The target is the Veg protein from Bacillota.

Target sequence: MEKIRTLASIKKDIEGHIGERVTLKANGGRRKVLVNNGVLESVYPSIFVVRLDTDTQRTVTYSYSDVLTKTVQLVYIG

Starting antibody Fv, numbered sequentially along each chain: VH: QVQLVQSGAEVKKPGASVKVSCKASGYTFTDDSINWVRQAPGQGLEWMGEIEPGSGETYYDEKFQGRVTMTRDTSISTAYMELSRLRSDDTAVYYCAREAETLQFTLDYWGQGTTVTVSS VL: DIQMTQSPSFLSASVGDRVTITCRASQSVLSFLAWYQQKPEKAPKRLIYKIFFLASGVPSRFSGSGSGTEFTLTISSLQPEDFATYYCQQYYSDPLTFGQGTKLEIK

Here is the predicted structure of the unmutated complex.
């Protein structure tokens, strides 16, 4: 298991999990934290989209850089 | 459709207080924070503080601590900002703005602004 | 407090021009950077959040870039409705702070 990640390796990993359920933990800045479950809905060249379980009309979007910096952490739960 | 409608313009003398209201509609009021930002004539934007309408918890910029009070009435989906001991340099347009979780805590909808003029 | 400094303070340009506005933070704000547009006597309107994500309804001629302490807003082909004042804003830490603004005027 590789401990050092690149943007390319993060993107490839996320692309392999489209349609899977995830738990998100995201630093929102200031005093804010987002912890949500959802589905990895779509991926794009620089970003990916998760549809939230708490409101299926809502999505959140993050960059692969956010994963690299651990501003957002994803755990796949199948 | 999300909308924030603020109370009308106020003219005050130094030493008085002003209370500005911000009525929210088009979303669940207790889900998202309300921030207050002011803008002096010809100047930039200055954050004053935030209220979480569900809990009523407030966070103020240190510059306004002791002079500002932010409150809300959840039964009418309305936030309030009160600024006391007014000075001429408090003359500004005061905005309320919604902080949305889904846009990662940025200020997505703003009220129309309330002009407060402080003069002798 | 994190100080946000924009350059230039004033910019004169013609319709169709490519325009770039720079914003520098006094310390890293990670990715917690937004851009707002404000027209005279109107409330600010959010354009961009998290450095480069366009807010709903914002035309694709707007783009953001940068990281950490230095950020740019670009308008690829200036339109008449883009003449306004632009503010960057960090939301990494309290207090929220804005740049001093860049007024974009028609040449």
């Amino acid at each position: 298991m590789e401990k050092i990640r690149t943007l390319a390796s993060i993107k490839k990993d996320i692309e392999g999990h489209i349609g899977e359920r995830v738990t998100l933990k995201a630093n929102g800045g200031r005093r804010k934290v987002l912890v949500n479950n959802g589905v990895l809905e779509s991926v794009y060249p620089s970003i990916f989209v998760v549809r939230l379980d708490t409101d299926t009309q809502r999505t959140v979007t993050y960059s692969y850089s956010d994963v690299l910096t651990k501003t957002v952490q994803l755990v796949y739960i199948g | 459709q999300v909308q924030l409608v603020q109370s009308g313009a106020e003219v005050k003398k130094p030493g008085a207080s002003v209370k500005v209201s911000c009525k929210a509609s088009g979303y669940t009021f207790t889900d998202d924070s309300i921030n207050w930002v002011r803008q002096a004539p010809g100047q930039g934007l200055e954050w004053m503080g935030e209220i979480e309408p569900g809990s009523g918890e407030t966070y103020y910029d240190e510059k306004f601590q002791g002079r500002v009070t932010m409150t809300r009435d959840t039964s009418i989906s309305t936030a309030y900002m009160e600024l006391s001991r007014l000075r001429s340099d408090d003359t500004a347009v005061y905005y309320c703005a919604r902080e949305a979780e889904t846009l990662q805590f940025t200020l997505d909808y703003w009220g129309q602004g309330t002009t407060v003029t402080v003069s002798s | 407090d994190i100080q946000m400094t924009q350059s230039p303070s004033f910019l004169s340009a013609s319709v169709g021009d490519r325009v770039t506005i720079t914003c520098r933070a006094s310390q890293s704000v990670l990715s917690f950077l937004a851009w707002y547009q404000q027209k005279p006597e109107k409330a600010p309107k959010r354009l961009i959040y998290k450095i480069f994500f366009l807010a709903s309804g914002v035309p694709s001629r707007f783009s953001g870039s940068g990281s950490g302490t230095e950020f740019t807003l670009t308008i690829s082909s200036l339109q008449p409705e883009d003449f306004a004042t632009y503010y960057c804003q960090q939301y990494y830490s309290d207090p929220l702070t804005f740049g001093q603004g860049t007024k974009l005027e028609i040449k």

All structures and binding effects described here are computed predictions, not experimental observations.

## Trial 1: VH 59 and 105

VH Tyr59Gln/Phe105Asp replaces two aromatic residues: Tyr59 in CDR-H2 rests against target Arg31, and Phe105 in CDR-H3 against target Gly28 and Lys32. The pair is expected to reduce affinity. No reliable bound structure emerges, so the new contacts are unknown. Losing ring packing is a plausible cost at either site. The starting design remains the parent sequence.

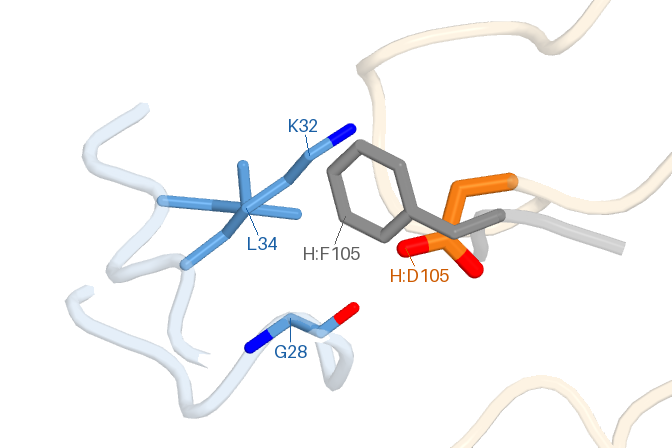
VH Phe105Asp, with the old side chain in gray, the new one in orange, and target Gly28, Lys32 and Leu34 in blue. In every panel, a dashed line is a polar contact in that particular model; the description keeps to bonds found in a majority of the models.

## Trial 2: VH 35 and 59

VH Asn35Asp/Tyr59Gln again removes the ring beside target Arg31, and adds an acid in CDR-H1, where Asn35 grazes target Arg30. Affinity is expected to fall, and the parent sequence is kept. The complex cannot be modelled with confidence. Any attraction between the aspartate and Arg30 appears insufficient to offset the costs of the pair.

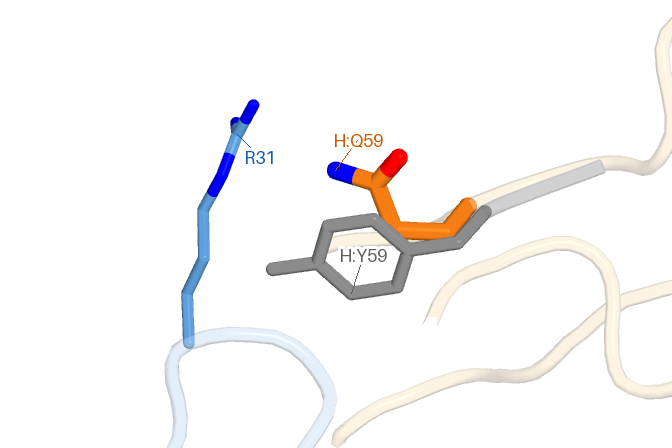
VH Tyr59Gln beside target Arg31.

## Trial 3: VH 103

VH Leu103Gly removes a CDR-H3 side chain that has no persistent contact with the target. Predicted affinity is essentially unchanged, and the replacement is not adopted here. Glycine makes no stable contact either, suggesting that the leucine side chain contributes little to the interface.

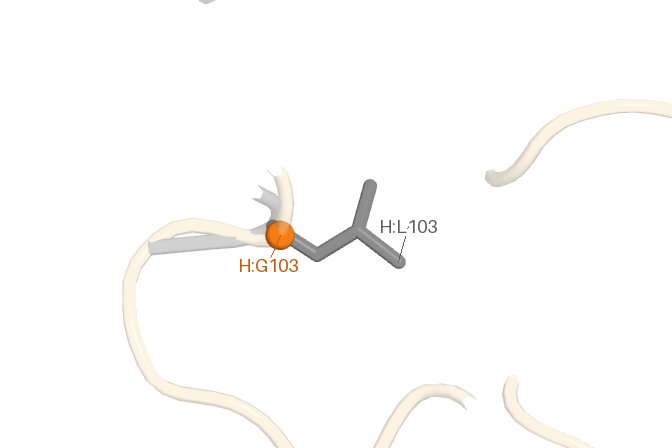
VH Leu103Gly, with no target residue near enough to be shown.

## Trial 4: VL 32

VL Phe32Thr alters a CDR-L1 ring that lies over target Asn27, Gly28, Gly29 and Thr71. This single replacement is expected to reduce affinity and is discarded. The binding geometry becomes uncertain. Glycines leave their backbone accessible to a flat ring, and the short, branched threonine probably cannot cover the same surface.

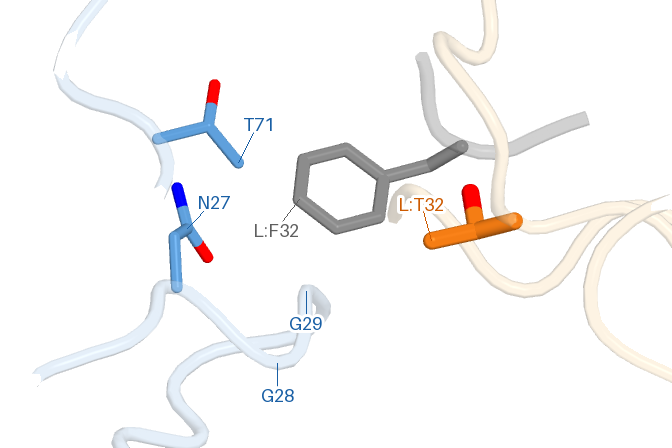
VL Phe32Thr with target Asn27, Gly28, Gly29 and Thr71.

## Trial 5: VH 103 and VL 53

VH Leu103Gly/VL Phe53Ile combines removal of the non-contacting leucine with a change in CDR-L2, where Phe53 meets target Ile47, Thr61, Tyr62 and Ser63. The combination is expected to enhance affinity and becomes the parent sequence.

VL Ile53 keeps these contacts except Ser63, VH Gly103 still has no stable partner, and VL Ser31 loses its hydrogen bond to target Asp66. Because the glycine alone is neutral, the isoleucine is the likelier contributor, although the two may cooperate. A compact aliphatic group may fit this partly hydrophobic patch better, but the contacts alone do not explain the gain.

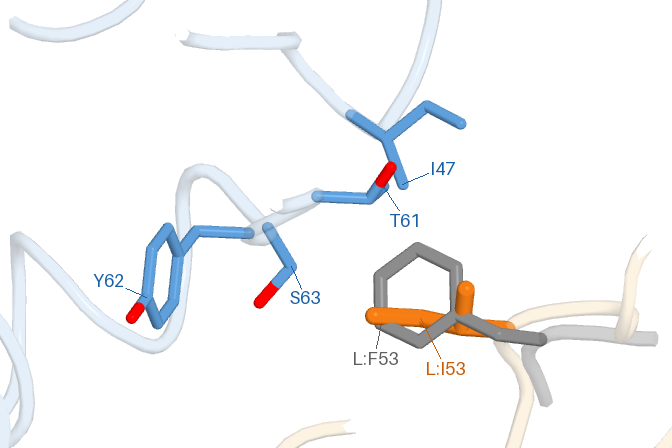
VL Phe53Ile with target Ile47, Thr61, Tyr62 and Ser63.

## Trial 6: VH 102

In the parent sequence, Thr102 of CDR-H3 sits against target Arg58, Thr59 and Val60. VH Thr102Asn is expected to leave affinity about the same and is not retained. Asparagine keeps only the Arg58 contact, which suggests that the packing on Thr59 and Val60 adds little.

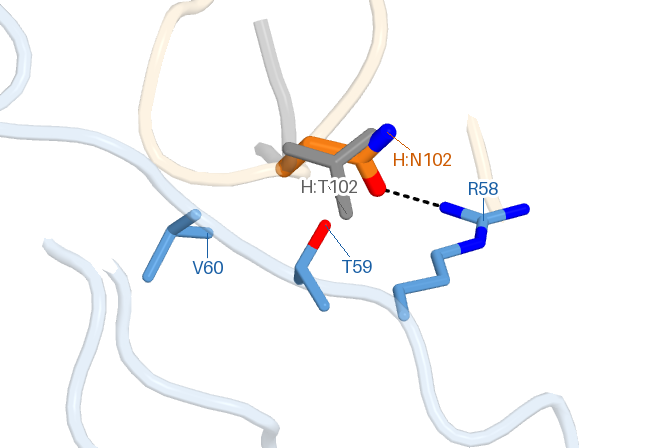
VH Thr102Asn with target Arg58, Thr59 and Val60.

## Trial 7: VH 32 and VL 91

VH Asp32Tyr/VL Tyr91Met changes a CDR-H1 acid that forms a salt bridge with target Arg58, and a CDR-L3 tyrosine that brushes target Gly28, Gly29 and Arg30. A large reduction in affinity is expected, so the parent sequence stands. No dependable pose is obtained. Tyrosine cannot reproduce the salt bridge, and methionine may support the light-chain loop less well, but these effects cannot be separated.

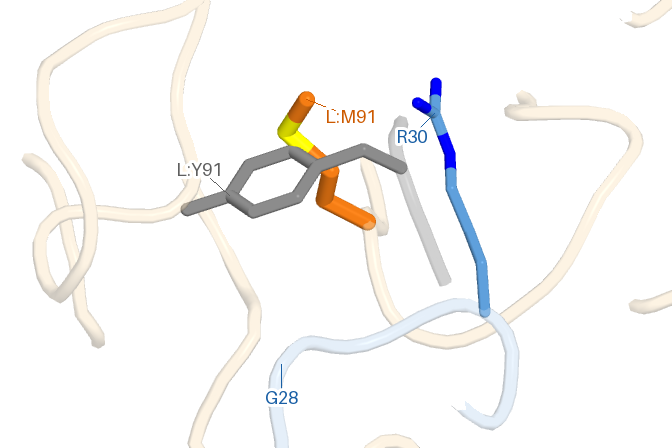
VL Tyr91Met near target Gly28 and Arg30.

## Trial 8: VH 59 and 105

VH Tyr59Gln/Phe105Tyr removes the ring on target Arg31 and adds a hydroxyl to the ring on target Gly28, Lys32 and Leu34. Together they are expected to reduce affinity, and neither is kept.

VH Tyr105 preserves its packing, reaches target Arg30 and forms a backbone hydrogen bond with Gly28. VH Asn35 and the VL Tyr91 backbone also gain hydrogen bonds to Arg30. However, VH Gln59 has no lasting contact, VH Glu50 and VL Asp94 lose their salt bridges to Arg31, and VH Thr102 leaves target Val60. Releasing Arg31 may cost more than the new bonds return.

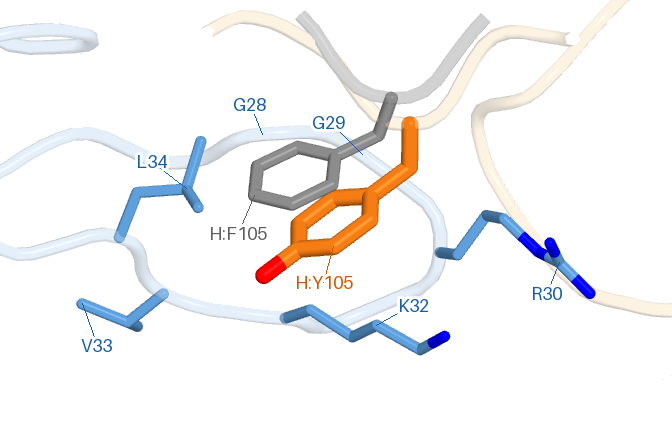
VH Phe105Tyr with target Gly28, Arg30, Lys32 and Leu34.

## Trial 9: VH 99 and VL 32

VH Glu99Ser/VL Phe32Ser shortens both the CDR-H3 acid paired with target Arg30 and Lys32 and the ring covering target Asn27, Gly28 and Gly29. This is expected to reduce affinity sharply, and the pair is dropped. The binder can no longer be placed reliably. Loss of the ring probably contributes, as in trial 4, while the share due to VH Ser99 is unknown.

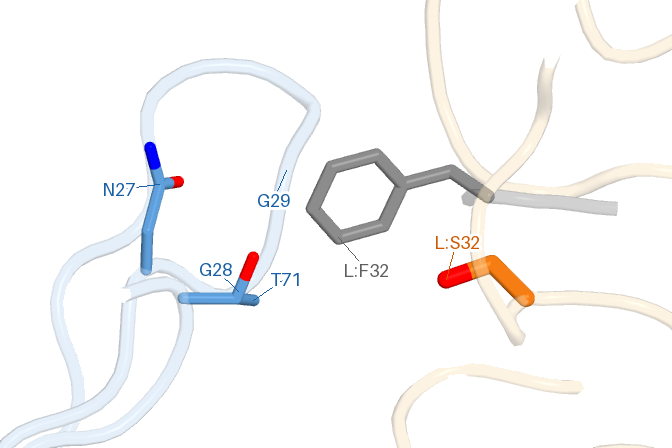
VL Phe32Ser with target Asn27, Gly28, Gly29 and Thr71.

## Trial 10: VH 99 and VL 93

VH Glu99Ile/VL Ser93Arg exchanges the acid bridging target Arg30 and Lys32 for a hydrophobic residue, and puts a positive charge in CDR-L3, where Ser93 grazes Arg30. The pair is expected to enhance affinity, and both replacements enter the parent sequence.

VH Ile99 only lightly contacts Arg30 and Lys32, and VL Arg93 remains peripheral to Arg30. Nearby, VH Glu101 shifts from target Leu34 to pack and form a salt bridge with Lys32, while VH Thr102 trades packing on target Arg58 and Val60 for Leu34. This rearrangement may compensate for the missing acid, but neither replacement can be credited separately.

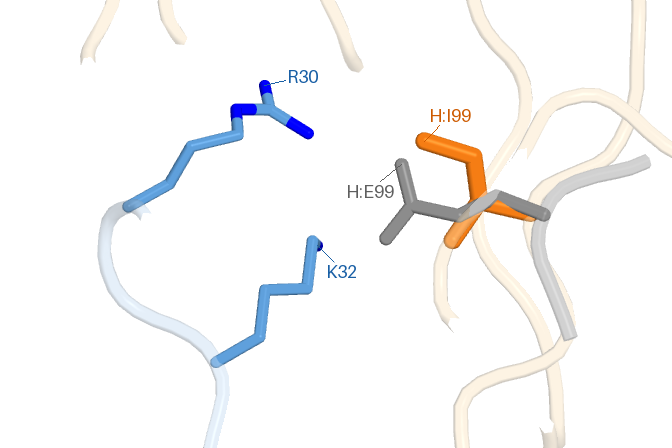
VH Glu99Ile near target Arg30 and Lys32.

## Trial 11: VL 49

VL Tyr49Phe removes the hydroxyl from a framework residue in marginal contact with target Thr61. Enhanced affinity is expected, and this variant becomes the parent sequence. Phenylalanine touches Thr61 just as lightly, so the contacts offer no explanation. One possibility is that the hydroxyl is partly shielded from water without a good hydrogen-bond partner.

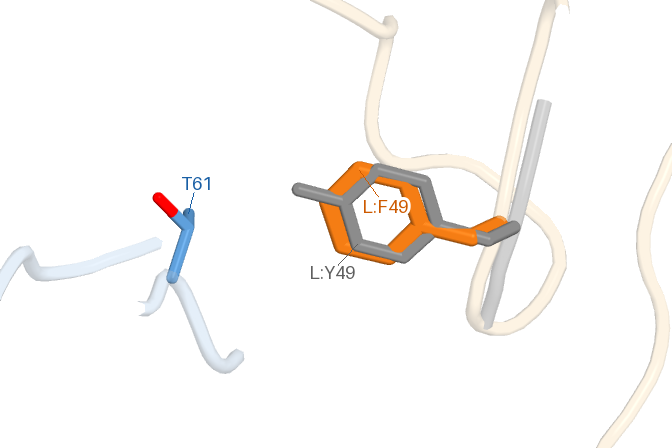
VL Tyr49Phe near target Thr61.

## Trial 12: VH 103

VH Gly103Thr adds a side chain where glycine now skims target Leu34, Val60 and Tyr62. The replacement is expected to reduce affinity greatly and is rejected.

Threonine finds no stable partner. VH Ile99 and Glu101 lose their packing on target Lys32, and VH Glu52 loses a salt bridge to target Arg31, while Glu101 and VH Thr102 regain packing on target Leu34 and Arg58, respectively. Since the larger leucine matches glycine in the starting design, size alone is an unlikely cause. Threonine branches close to the backbone and may disfavor the present loop conformation.

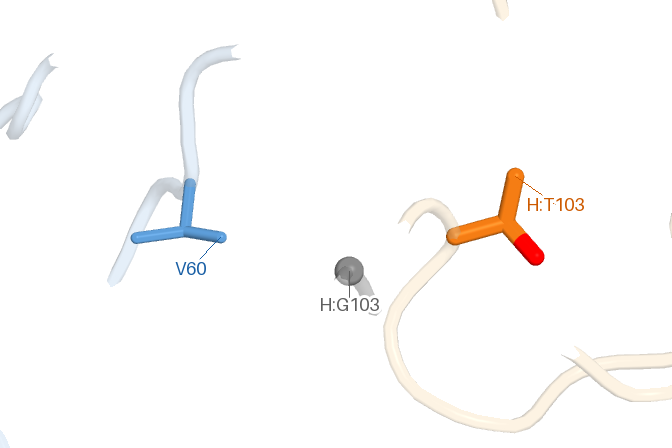
VH Gly103Thr near target Val60.

## Trial 13: VH 59 and 99

VH Tyr59Leu/Ile99Leu changes residues lying against target Arg31 and Lys32, respectively. Affinity is expected to drop markedly, leaving the parent sequence in place. VH Leu99 still meets Lys32, but VH Leu59 only grazes target Arg30. VH Glu50 and Glu52 lose their bridges to Arg31, and VH Glu101 its packing on Lys32, although VL Asp94 gains packing on Arg30. A poorer hold on Arg31 is a plausible cause, with a possible contribution from the altered branching at position 99.

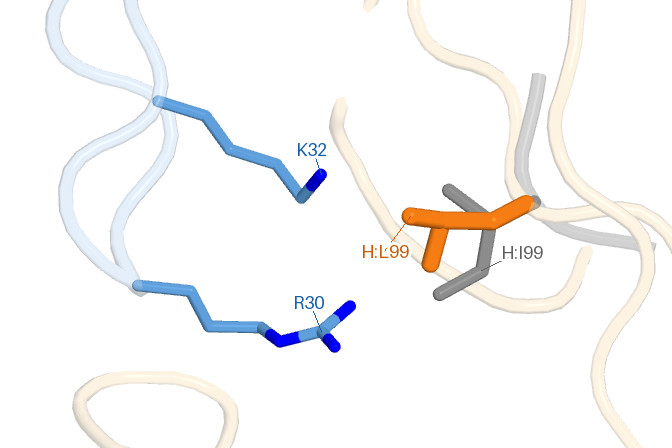
VH Ile99Leu with target Arg30 and Lys32.

## Trial 14: VH 53 and 102

VH Pro53Ile/Thr102Asn changes a CDR-H2 proline without persistent target contact, and the threonine that now touches target Leu34 and hydrogen-bonds to target Arg58. No appreciable change in affinity is expected, and the parent sequence is retained. VH Ile53 likewise lacks a stable contact, while VH Asn102 both packs against Arg58 and hydrogen-bonds to it. Either small polar residue seems adequate at position 102.

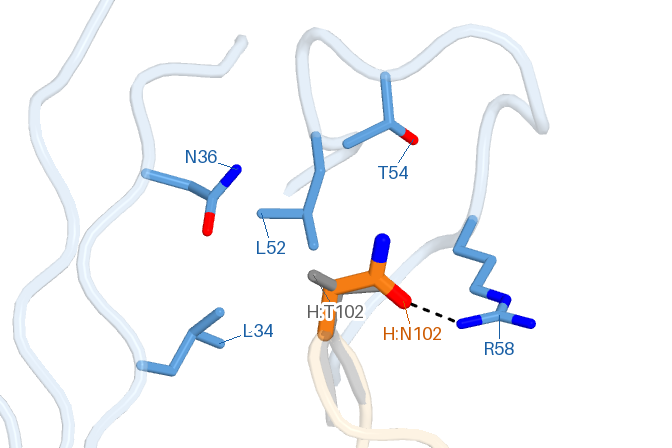
VH Thr102Asn with target Leu34, Asn36, Leu52, Thr54 and Arg58.

## Trial 15: VH 98 and VL 93

VH Arg98Glu/VL Arg93Trp reverses a CDR-H3 charge close to the like-charged target Arg58, and places a bulky ring at a site just touching target Arg30. The pair is expected to reduce affinity substantially and is set aside. No trustworthy complex is available to show why. VH Arg98 may support its loop despite the apparent repulsion, or tryptophan may fit poorly in CDR-L3.

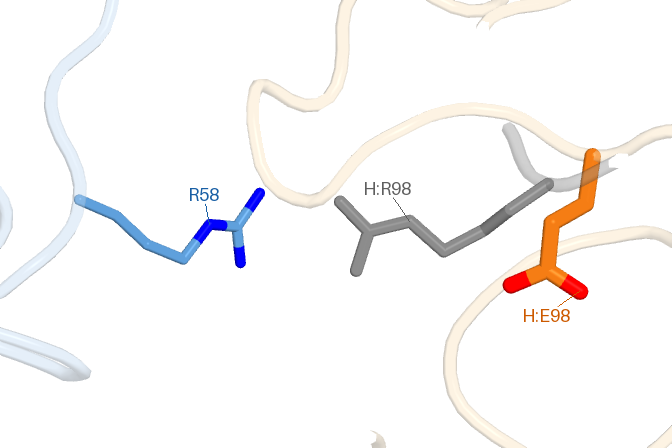
VH Arg98Glu near target Arg58.

## Trial 16: VH 59

VH Tyr59Phe takes only the hydroxyl from the ring against target Arg31. Expected affinity is about the same, and the parent sequence keeps tyrosine. Phenylalanine maintains the Arg31 contact, although VL Phe52 loses contact with target Ser46. The hydroxyl thus appears dispensable, consistent with an interaction that relies on the aromatic face.

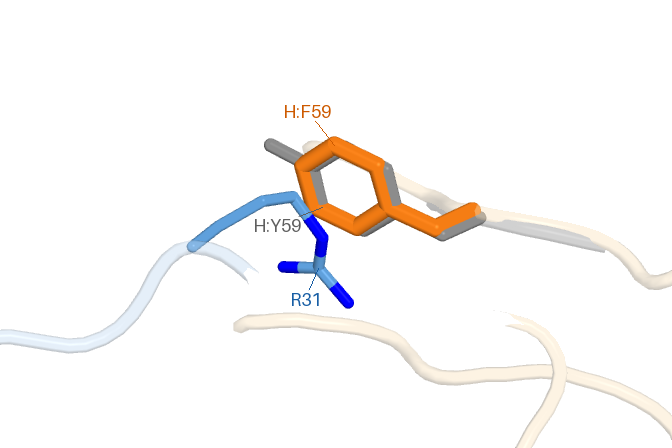
VH Tyr59Phe beside target Arg31.

## Trial 17: VH 59 and 105

VH Tyr59Arg/Phe105Leu replaces the ring on target Arg31 and the ring on target Gly28, Lys32, Val33 and Leu34. Reduced affinity is expected, and neither replacement is carried forward.

VH Arg59 brings a positive charge close to target Arg30, and VH Leu105 exchanges the Val33 contact for Arg30. VH Thr102 gains a backbone hydrogen bond to target Asn36 and packing on target Leu52, but VH Glu50 and Glu52 release Arg31, and VH Ile99 leaves Lys32. Repulsion and the lost salt bridges probably outweigh the gains, although the leucine may also contribute.

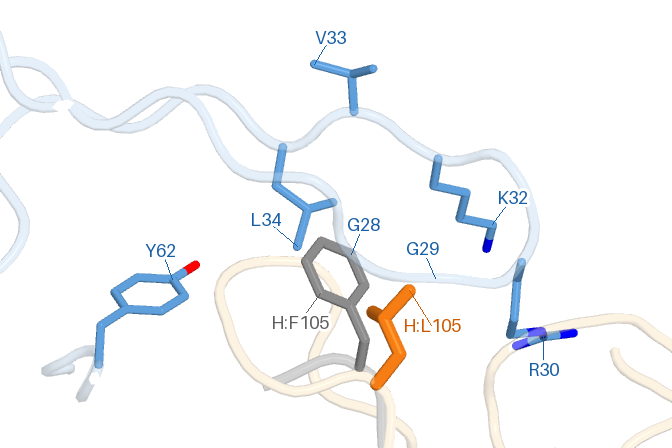
VH Phe105Leu with target Gly28, Arg30, Lys32, Val33 and Leu34.

## Final design and interface preferences

The best design carries VH Glu99Ile/Leu103Gly and VL Tyr49Phe/Phe53Ile/Ser93Arg. Together these replacements are expected to enhance affinity greatly over the starting design, and the interface is modelled with confidence.

Final sequence: VH: QVQLVQSGAEVKKPGASVKVSCKASGYTFTDDSINWVRQAPGQGLEWMGEIEPGSGETYYDEKFQGRVTMTRDTSISTAYMELSRLRSDDTAVYYCARIAETGQFTLDYWGQGTTVTVSS VL: DIQMTQSPSFLSASVGDRVTITCRASQSVLSFLAWYQQKPEKAPKRLIFKIFILASGVPSRFSGSGSGTEFTLTISSLQPEDFATYYCQQYYRDPLTFGQGTKLEIK

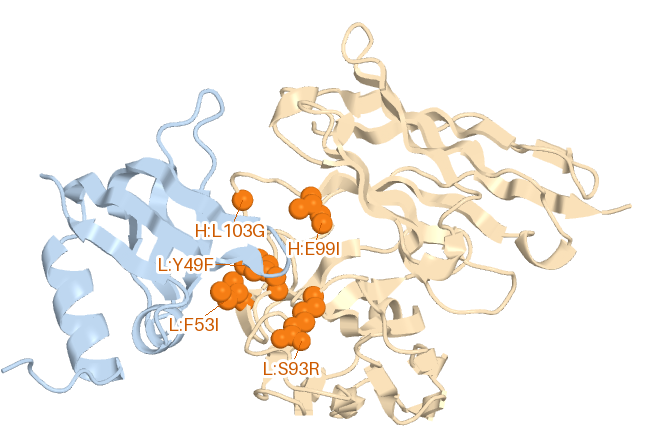
The final complex, with the target in pale blue, the binder in pale orange and the side chains that differ from the start as orange spheres.

The predictions favor a binder that surrounds target Arg30, Arg31 and Lys32 with acids and nonpolar surface. VH Glu50, Glu52 and Glu101 and VL Asp94 supply the salt bridges, while VL Tyr92 bonds to the Arg30 backbone and VL Leu96 packs against that residue. A ring at VH 59, either tyrosine or phenylalanine, suits Arg31. Not every neighbor needs a charge, as VH Ile99 shows.

Phenylalanine is favored at VL 32, over target Asn27 to Gly29, and is retained at VH 105, beside target Gly28 and Lys32 to Leu34, although alternatives there are tested only in pairs. Around target Ile47, Thr61 and Tyr62, the preference is for nonpolar VL Ile53, with VL Phe49 at the margin. VL Lys50 pairs with target Asp66, and target Arg58 is met by VH Asp32 and a small polar residue at VH 102.

The predictions argue against small polar residues at VL 32, threonine at VH 103, and combinations that remove the VH 59 ring. They also advise caution with changes that look helpful locally, since variants that add hydrogen bonds or remove an apparent repulsion can still lose predicted affinity.